# Reading a minibinder interface on a Paracoccaceae lipoprotein

The surface this binder covers is formed by two helices and the neighboring strands and loop of a Paracoccaceae lipoprotein. It combines hydrophobic side chains with both acidic and basic ones. The binder has 76 residues and three helices. Every structure here, and every gain, loss or tie, is estimated by computation rather than measured.

Target sequence, possibly one domain of the protein: MPRNITLALLPVLALAACGTPQEQCISRNTSEYRVVSNLLAEVEGNLARGYAWEEREVTRTEWDDCRAVVRNRKGEPVMVSRPCLRNVADTQRYRVPIDPAAEARKRDNLIARRAALAPTANAAIAACKTAYPETKK

Starting binder: DQRRRRRRRRRRREFQRQARNLLRQIRRLARRRPTRREKQQVIRNFRQFVQNPPPTSDREPEAILILAIMAAVYLA

The predicted pose of the binder on its target:
């Protein structure tokens, strides 16, 4: 069970092209099954712990390079880099309570949906393995 | 040509920000029983999100899929 799925949901938009041709084929053709499986893992973890995780956006102050215009000896404007303080967005994780009945309902719905998707996902995996056989060393 | 790449990157970052915000909204509402008005607001927000298609990428449709499944399963 991939433990990093919660983090992967946020960066998933950046990582679409990773993997072997077979892995890319599988990823493309089982995406709903994978998404449902990852959400189910999240909900099962919440039930096991008794709490969930939430993220909030916070502002941090960081040093950055800022461009400034100063005049040279001839009076001409030139661009220089100077240190400055910049507010940047960041995220923090914190624990939140769950409603166990609502979480169990989500779990049951995800189980049913995963079961409905499994035959199509298994067929797609088999087709991808045929189309892109894994090359031995 | 650099201006076009810059515009595409900016649109992609905005798409990702909107997706994260909607994801957080769905998760917050799903921790408790949302009201009918709250569910309708999420549906409106999701519709606005999908009406502004991003630059082509294999992963942008997946973000839409994730949000649709979460809205259907978490807020049902």
């Amino acid at each position: 069970m991939p433990r990093n799925i919660t983090l992967a949901l946020l960066p998933v938009l950046a990582l679409a092209a990773c993997g072997t041709p077979q892995e890319q084929c599988i990823s493309r053709n089982t995406s709903e099954y994978r998404v449902v499986s990852n959400l189910l893992a999240e909900v099962e973890g919440n039930l096991a712990r008794g709490y969930a995780w939430e993220e909030r956006e916070v502002t941090r102050t960081e040093w950055d390079d800022c461009r400034a215009v100063v005049r040279n000896r001839k009076g001409e404007p030139v661009m220089v880099s100077r240190p400055c303080l910049r507010n940047v967005a960041d995220t923090q994780r914190y624990r939140v309570p769950i409603d166990p009945a609502a979480e169990a309902r989500k779990r049951d719905n995800l189980i049913a949906r995963r079961a409905a998707l499994a035959p199509t996902a298994n067929a797609a995996i088999a087709a991808c393995k045929t189309a892109y056989p894994e090359t031995k060393k | 040509d650099q201006r076009r790449r810059r515009r595409r990157r900016r649109r992609r970052r905005e798409f990702q920000r909107q997706a994260r915000n909607l994801l957080r909204q769905i998760r917050r509402l799903a921790r408790r029983r949302p009201t009918r008005r709250e569910k309708q607001q999420v549906i409106r927000n999701f519709r606005q999100f999908v009406q502004n298609p991003p630059p082509t990428s294999d992963r942008e449709p997946e973000a839409i899929l994730i949000l649709a499944i979460m809205a259907a399963v978490y807020l049902a």

At the start, the binder's first helix makes salt bridges from Arg27 to target Glu42, and from Arg28 and Arg31 to target Glu54. Its third helix lies against target Val35, Val36, Leu39, Val43 and Leu110, and pairs its Glu62 with target Arg34. Replacements always refer to the binder, and each design is built on and compared with the best design so far.

## The first helix and the C-terminal end

Q: What does p.Arg27Phe do to the starting binder?

A: Predicted affinity decreases, and the replacement is dropped. Arg27 pairs with target Glu42, whereas the phenylalanine design has no reliable placement on the target. An uncharged ring cannot make that salt bridge, which probably explains the loss.

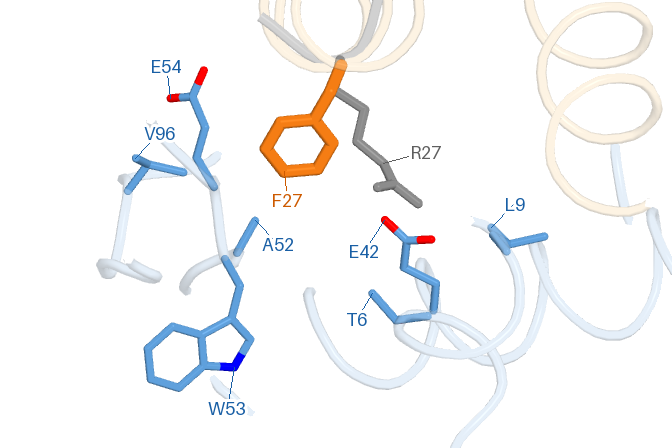
Close-up of p.Arg27Phe laid onto the earlier pose, with the old side chain gray, the new one orange and target residues, including Glu42 and Glu54, blue. The close-ups each come from a single predicted structure, whose polar contacts are dashed; the discussion ignores those that don't recur across predictions.

Q: How does p.Gln16Thr, earlier in the same helix, fare?

A: Predicted affinity is essentially unchanged, so Gln16 stays. Neither polar side chain keeps a steady contact with the target.

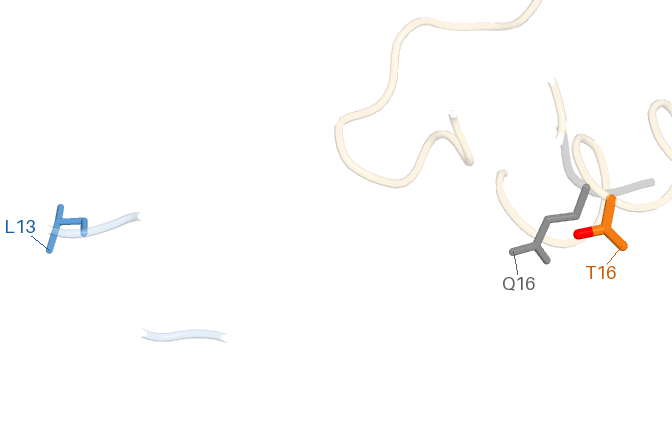
p.Gln16Thr with target Leu13.

Q: What happens with p.Val73Trp in the third helix?

A: It is expected to hurt and is not kept. Val73 rests against target Leu110, but with tryptophan the binding arrangement becomes uncertain. Both residues are hydrophobic, so the larger ring may simply not fit.

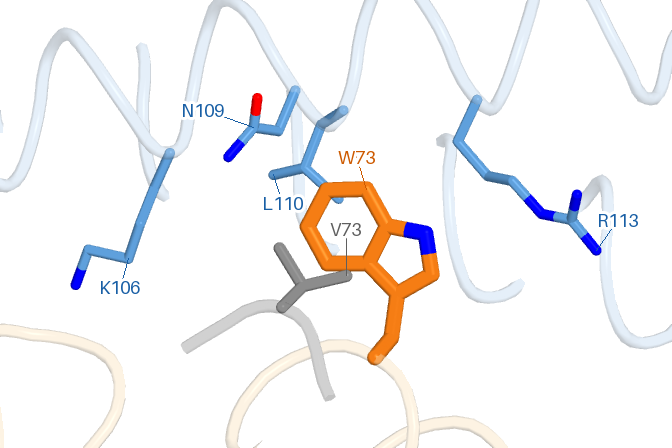
p.Val73Trp among target Lys106, Asn109, Leu110 and Arg113.

Q: And p.Ala76Val, at the end of the chain?

A: Predicted affinity decreases, so alanine remains. Ala76 only grazes target Arg105, and the valine design cannot be placed with confidence. So light a contact does not readily explain the loss.

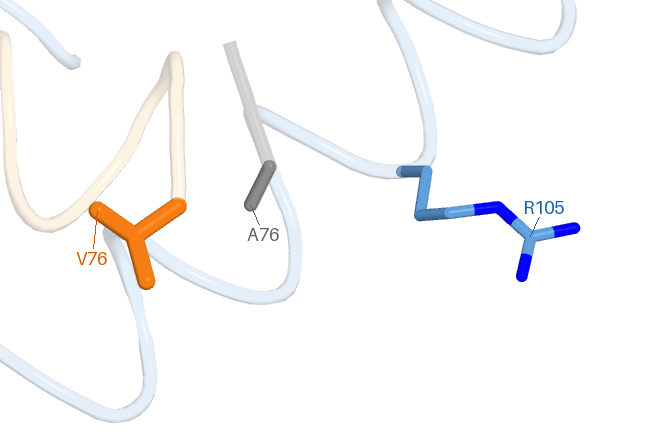
p.Ala76Val beside target Arg105.

## The second and third helices

Q: What is the effect of p.Ile43Lys in the second helix?

A: Predicted affinity increases, making this the best design so far. Neither residue holds a contact with the target. However, the binder shifts: its Glu62 now meets target Leu13, and its Val73 meets target Asn109. The benefit appears to be indirect.

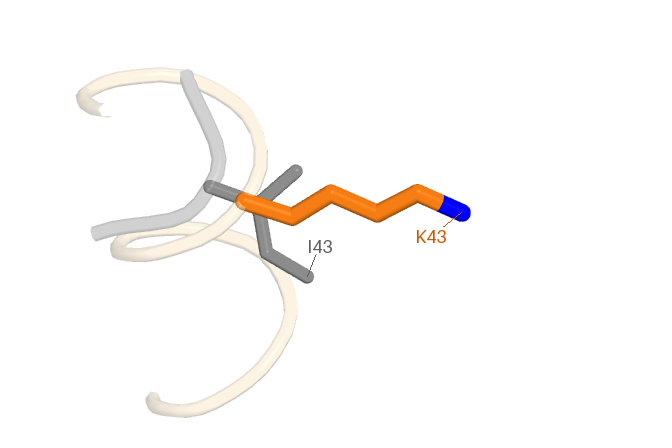
p.Ile43Lys, with no target residue near enough to draw.

Q: How does the third helix take p.Leu65Phe + p.Ile66Val?

A: The pair is expected to hurt greatly and is discarded. Binder Leu65 touches target Ser31 and Val35, while Ile66 touches target Leu13 and Val35. Enlarging one and shrinking the other leaves no dependable model of the complex. The fit around Val35 may be disturbed, but neither replacement can be singled out.

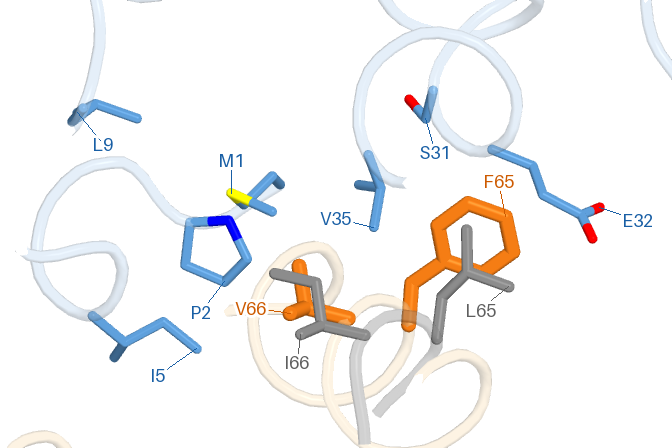
p.Leu65Phe + p.Ile66Val near target Ser31, Glu32 and Val35.

Q: What about p.Ala63Glu + p.Ile69Lys?

A: Predicted affinity decreases sharply, and both are dropped. Binder Ala63 has no lasting target contact, but Ile69 sits on target Glu32, Val35 and Val36. The new design finds no convincing position. Burying a charge against the valines is a plausible cause, though the glutamate could contribute.

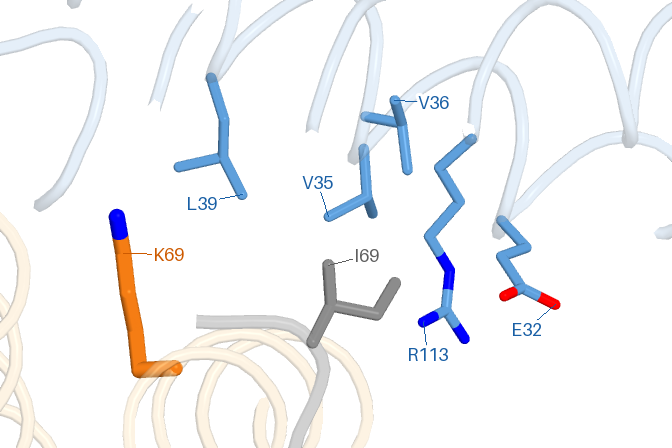
p.Ile69Lys laid onto the earlier pose, with target Glu32, Val35, Val36 and Leu39.

Q: Where does p.Tyr74Leu lead?

A: To a large decrease in predicted affinity, so tyrosine stays. Tyr74 lies against target Val43 and Lys106, and with leucine the placement is unreliable. Leucine is also hydrophobic, but probably lacks the ring's reach and broad face.

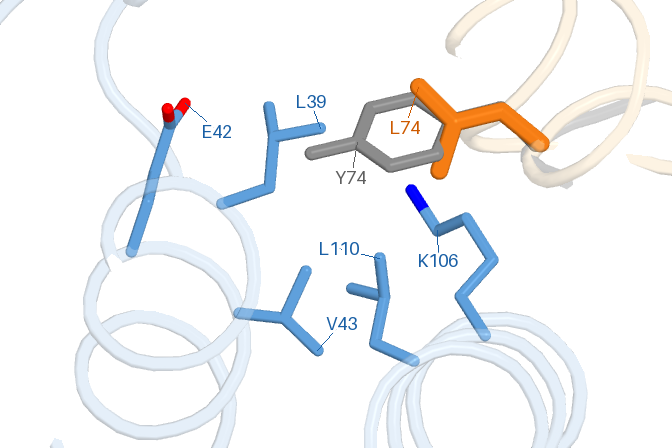
p.Tyr74Leu with target Val43, Lys106 and Leu110.

## Around target Lys106 and Val35

Q: What follows from p.Ala30Ser in the first helix?

A: It is expected to help and joins Lys43 in the best design so far. Ala30 merely brushes target Ala102 and Lys106. Serine rests against Lys106 and hydrogen bonds to it, so the gain likely comes from adding a polar partner with little extra bulk.

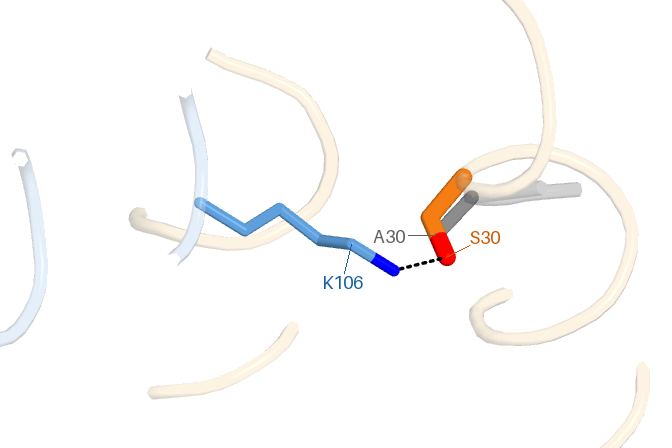
p.Ala30Ser beside target Lys106.

Q: How does p.Ile66Thr + p.Ala71Leu compare?

A: Predicted affinity increases, and both are carried forward. Threonine, branched like isoleucine, preserves the contact with target Val35, and binder Glu62 now reaches that valine too. Position 71 has no steady target contact before or after. The credit cannot be divided, but position 66 evidently tolerates a smaller side chain in this setting.

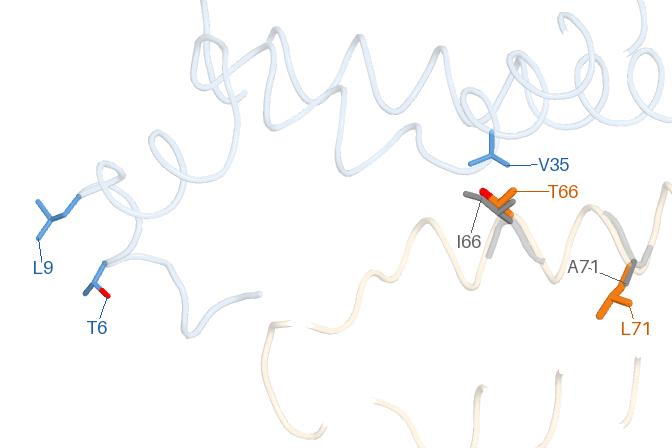
p.Ile66Thr + p.Ala71Leu with target Thr6, Leu9 and Val35.

Q: What results from p.Arg27Asp + p.Ile69Asp?

A: This is expected to hurt severely, and neither is kept. Binder Arg27 pairs with target Glu42, and Ile69 covers target Glu32, Val35, Val36 and Leu39. The new design has no trustworthy placement. One aspartate would face a like charge and the other a largely hydrophobic patch, so either could be responsible.

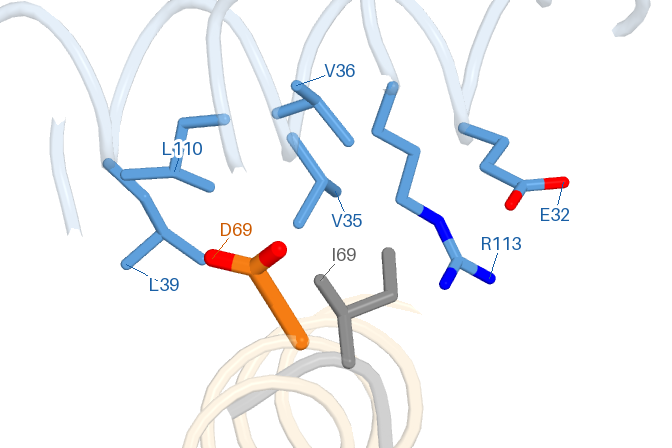
p.Ile69Asp laid onto the earlier pose, with target Glu32, Val35, Val36 and Leu39.

## The third helix and the tail beyond it

Q: What does p.Tyr74Leu do now that Ser30, Thr66 and Leu71 are present?

A: Predicted affinity again decreases sharply, and Tyr74 is retained. Leucine keeps the contact with target Lys106 but loses Val43, while binder Glu62 trades target Val35 for Leu13. Two large losses suggest that tyrosine's size or shape matters.

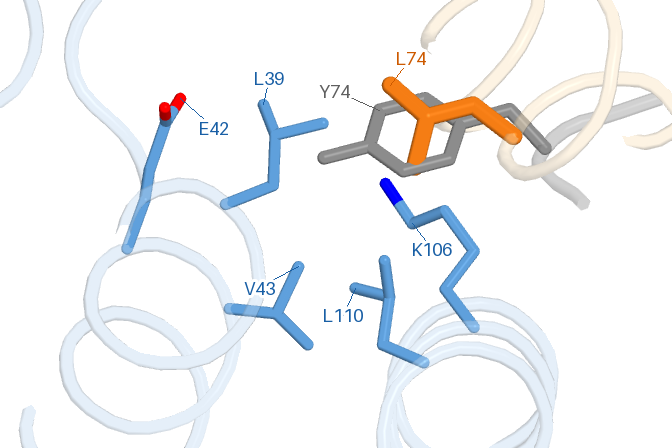
p.Tyr74Leu among target Leu39, Val43, Lys106 and Leu110.

Q: How is p.Met70Leu received?

A: It is expected to hurt a great deal and is set aside. Both side chains touch target Leu39, so the contacts alone do not explain this. Methionine's flexible, unbranched chain may fit where branched leucine fits poorly.

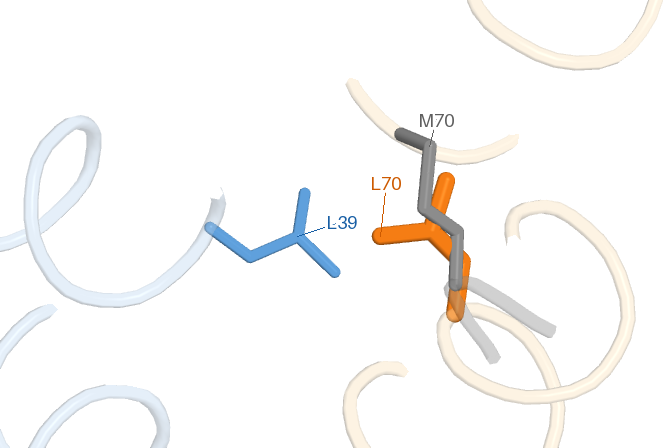
p.Met70Leu against target Leu39.

Q: What comes of p.Leu75Phe in the tail?

A: Predicted affinity increases, giving a new best design so far. Position 75 makes no steady target contact in either form, but its neighbors adjust. The backbone of binder Val73 gains a hydrogen bond to target Asn109, and Tyr74 exchanges target Val43 for Leu110. Phenylalanine may reseat the end of the helix. It also shows that touching Val43 is not essential.

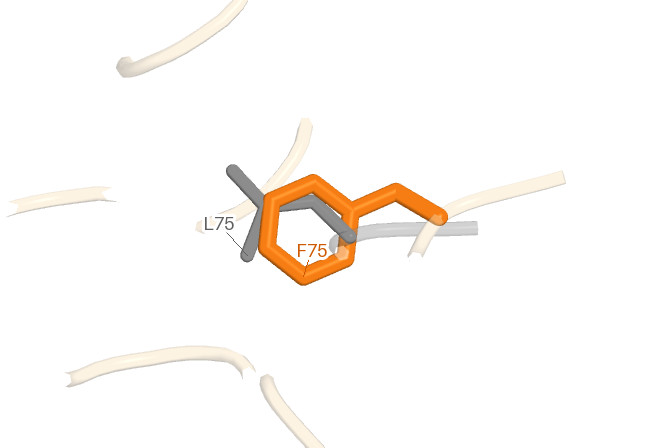
p.Leu75Phe, with no target residue close enough to show.

## The margins of the interface

Q: How does p.Arg20Lys in the first helix turn out?

A: Predicted affinity holds about level, so Arg20 stays. Arginine has no steady target partner, while lysine forms a salt bridge with target Glu57. An exposed ion pair may gain little over the same charges surrounded by water.

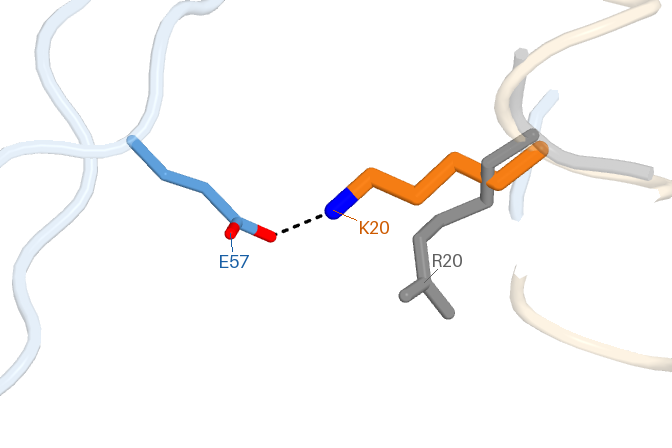
p.Arg20Lys with target Glu57.

Q: And p.Ala72Glu in the third helix?

A: It is expected to make little difference and is not adopted. Alanine has no lasting target contact, and glutamate adds a salt bridge to target Arg113. The cost of ordering the side chains and displacing water may cancel the attraction.

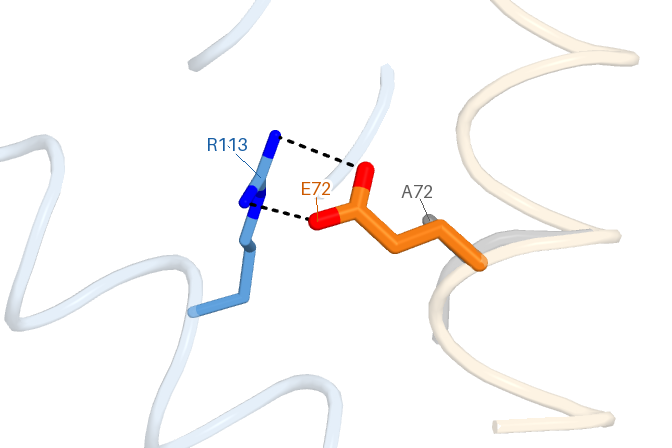
p.Ala72Glu with target Arg113.

Q: What does p.Asn45Asp do in the second helix?

A: Predicted affinity stays much the same, and Asn45 remains. Neither residue engages the target steadily, so the added charge seems to have little to act on.

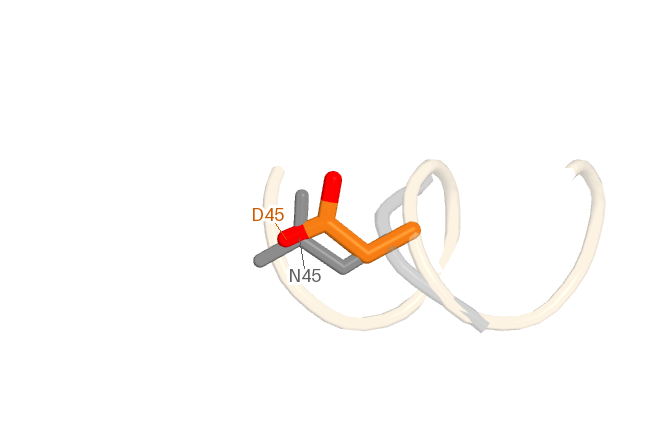
p.Asn45Asp, with no target residue within drawing range.

## The assembled interface

The best design overall carries p.Ala30Ser + p.Ile43Lys + p.Ile66Thr + p.Ala71Leu + p.Leu75Phe. Its predicted affinity is far higher than the starting binder's, and its interface is modelled with confidence.

Final binder: DQRRRRRRRRRRREFQRQARNLLRQIRRLSRRRPTRREKQQVKRNFRQFVQNPPPTSDREPEAILTLAIMLAVYFA

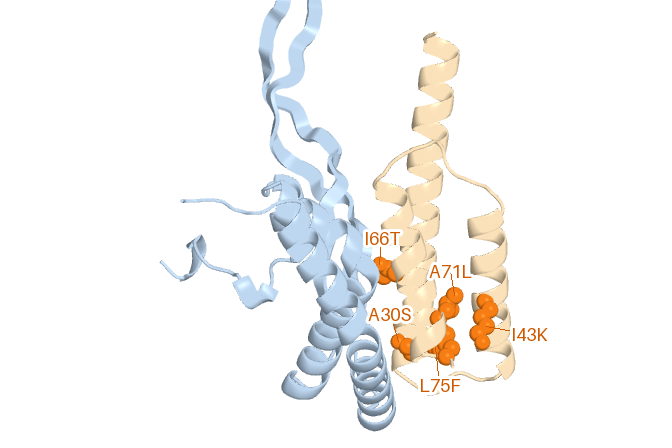
The whole final complex, with the target pale blue, the binder pale orange and side chains that differ from the start as orange spheres.

## What this target wants from a binder

The predictions favor a closely fitted, mostly hydrophobic third helix. Binder Ile69 covers target Val35 and Val36, Met70 meets Leu39, compact Val73 meets Asn109, Leu110 and Arg113, and aromatic Tyr74 lies on Lys106 and Leu110. Binder Leu65 and Thr66 extend this face over target Ser31 and Val35.

Around it, the models favor a positive charge at binder position 27 for target Glu42 and a small hydroxyl side chain at 30 for target Lys106. Binder Arg31 pairs with target Glu54 and Glu62 with target Arg34, although neither was varied. Lys43 and Phe75 are expected to help without steady target contacts of their own.

The predictions argue against losing the positive charge at 27, putting tryptophan at 73 or valine at 76, and using leucine at 70 or 74. A charge at 69 also looks risky, though it was tried only in paired replacements. Extra salt bridges from positions 20 and 72 bring no clear predicted gain.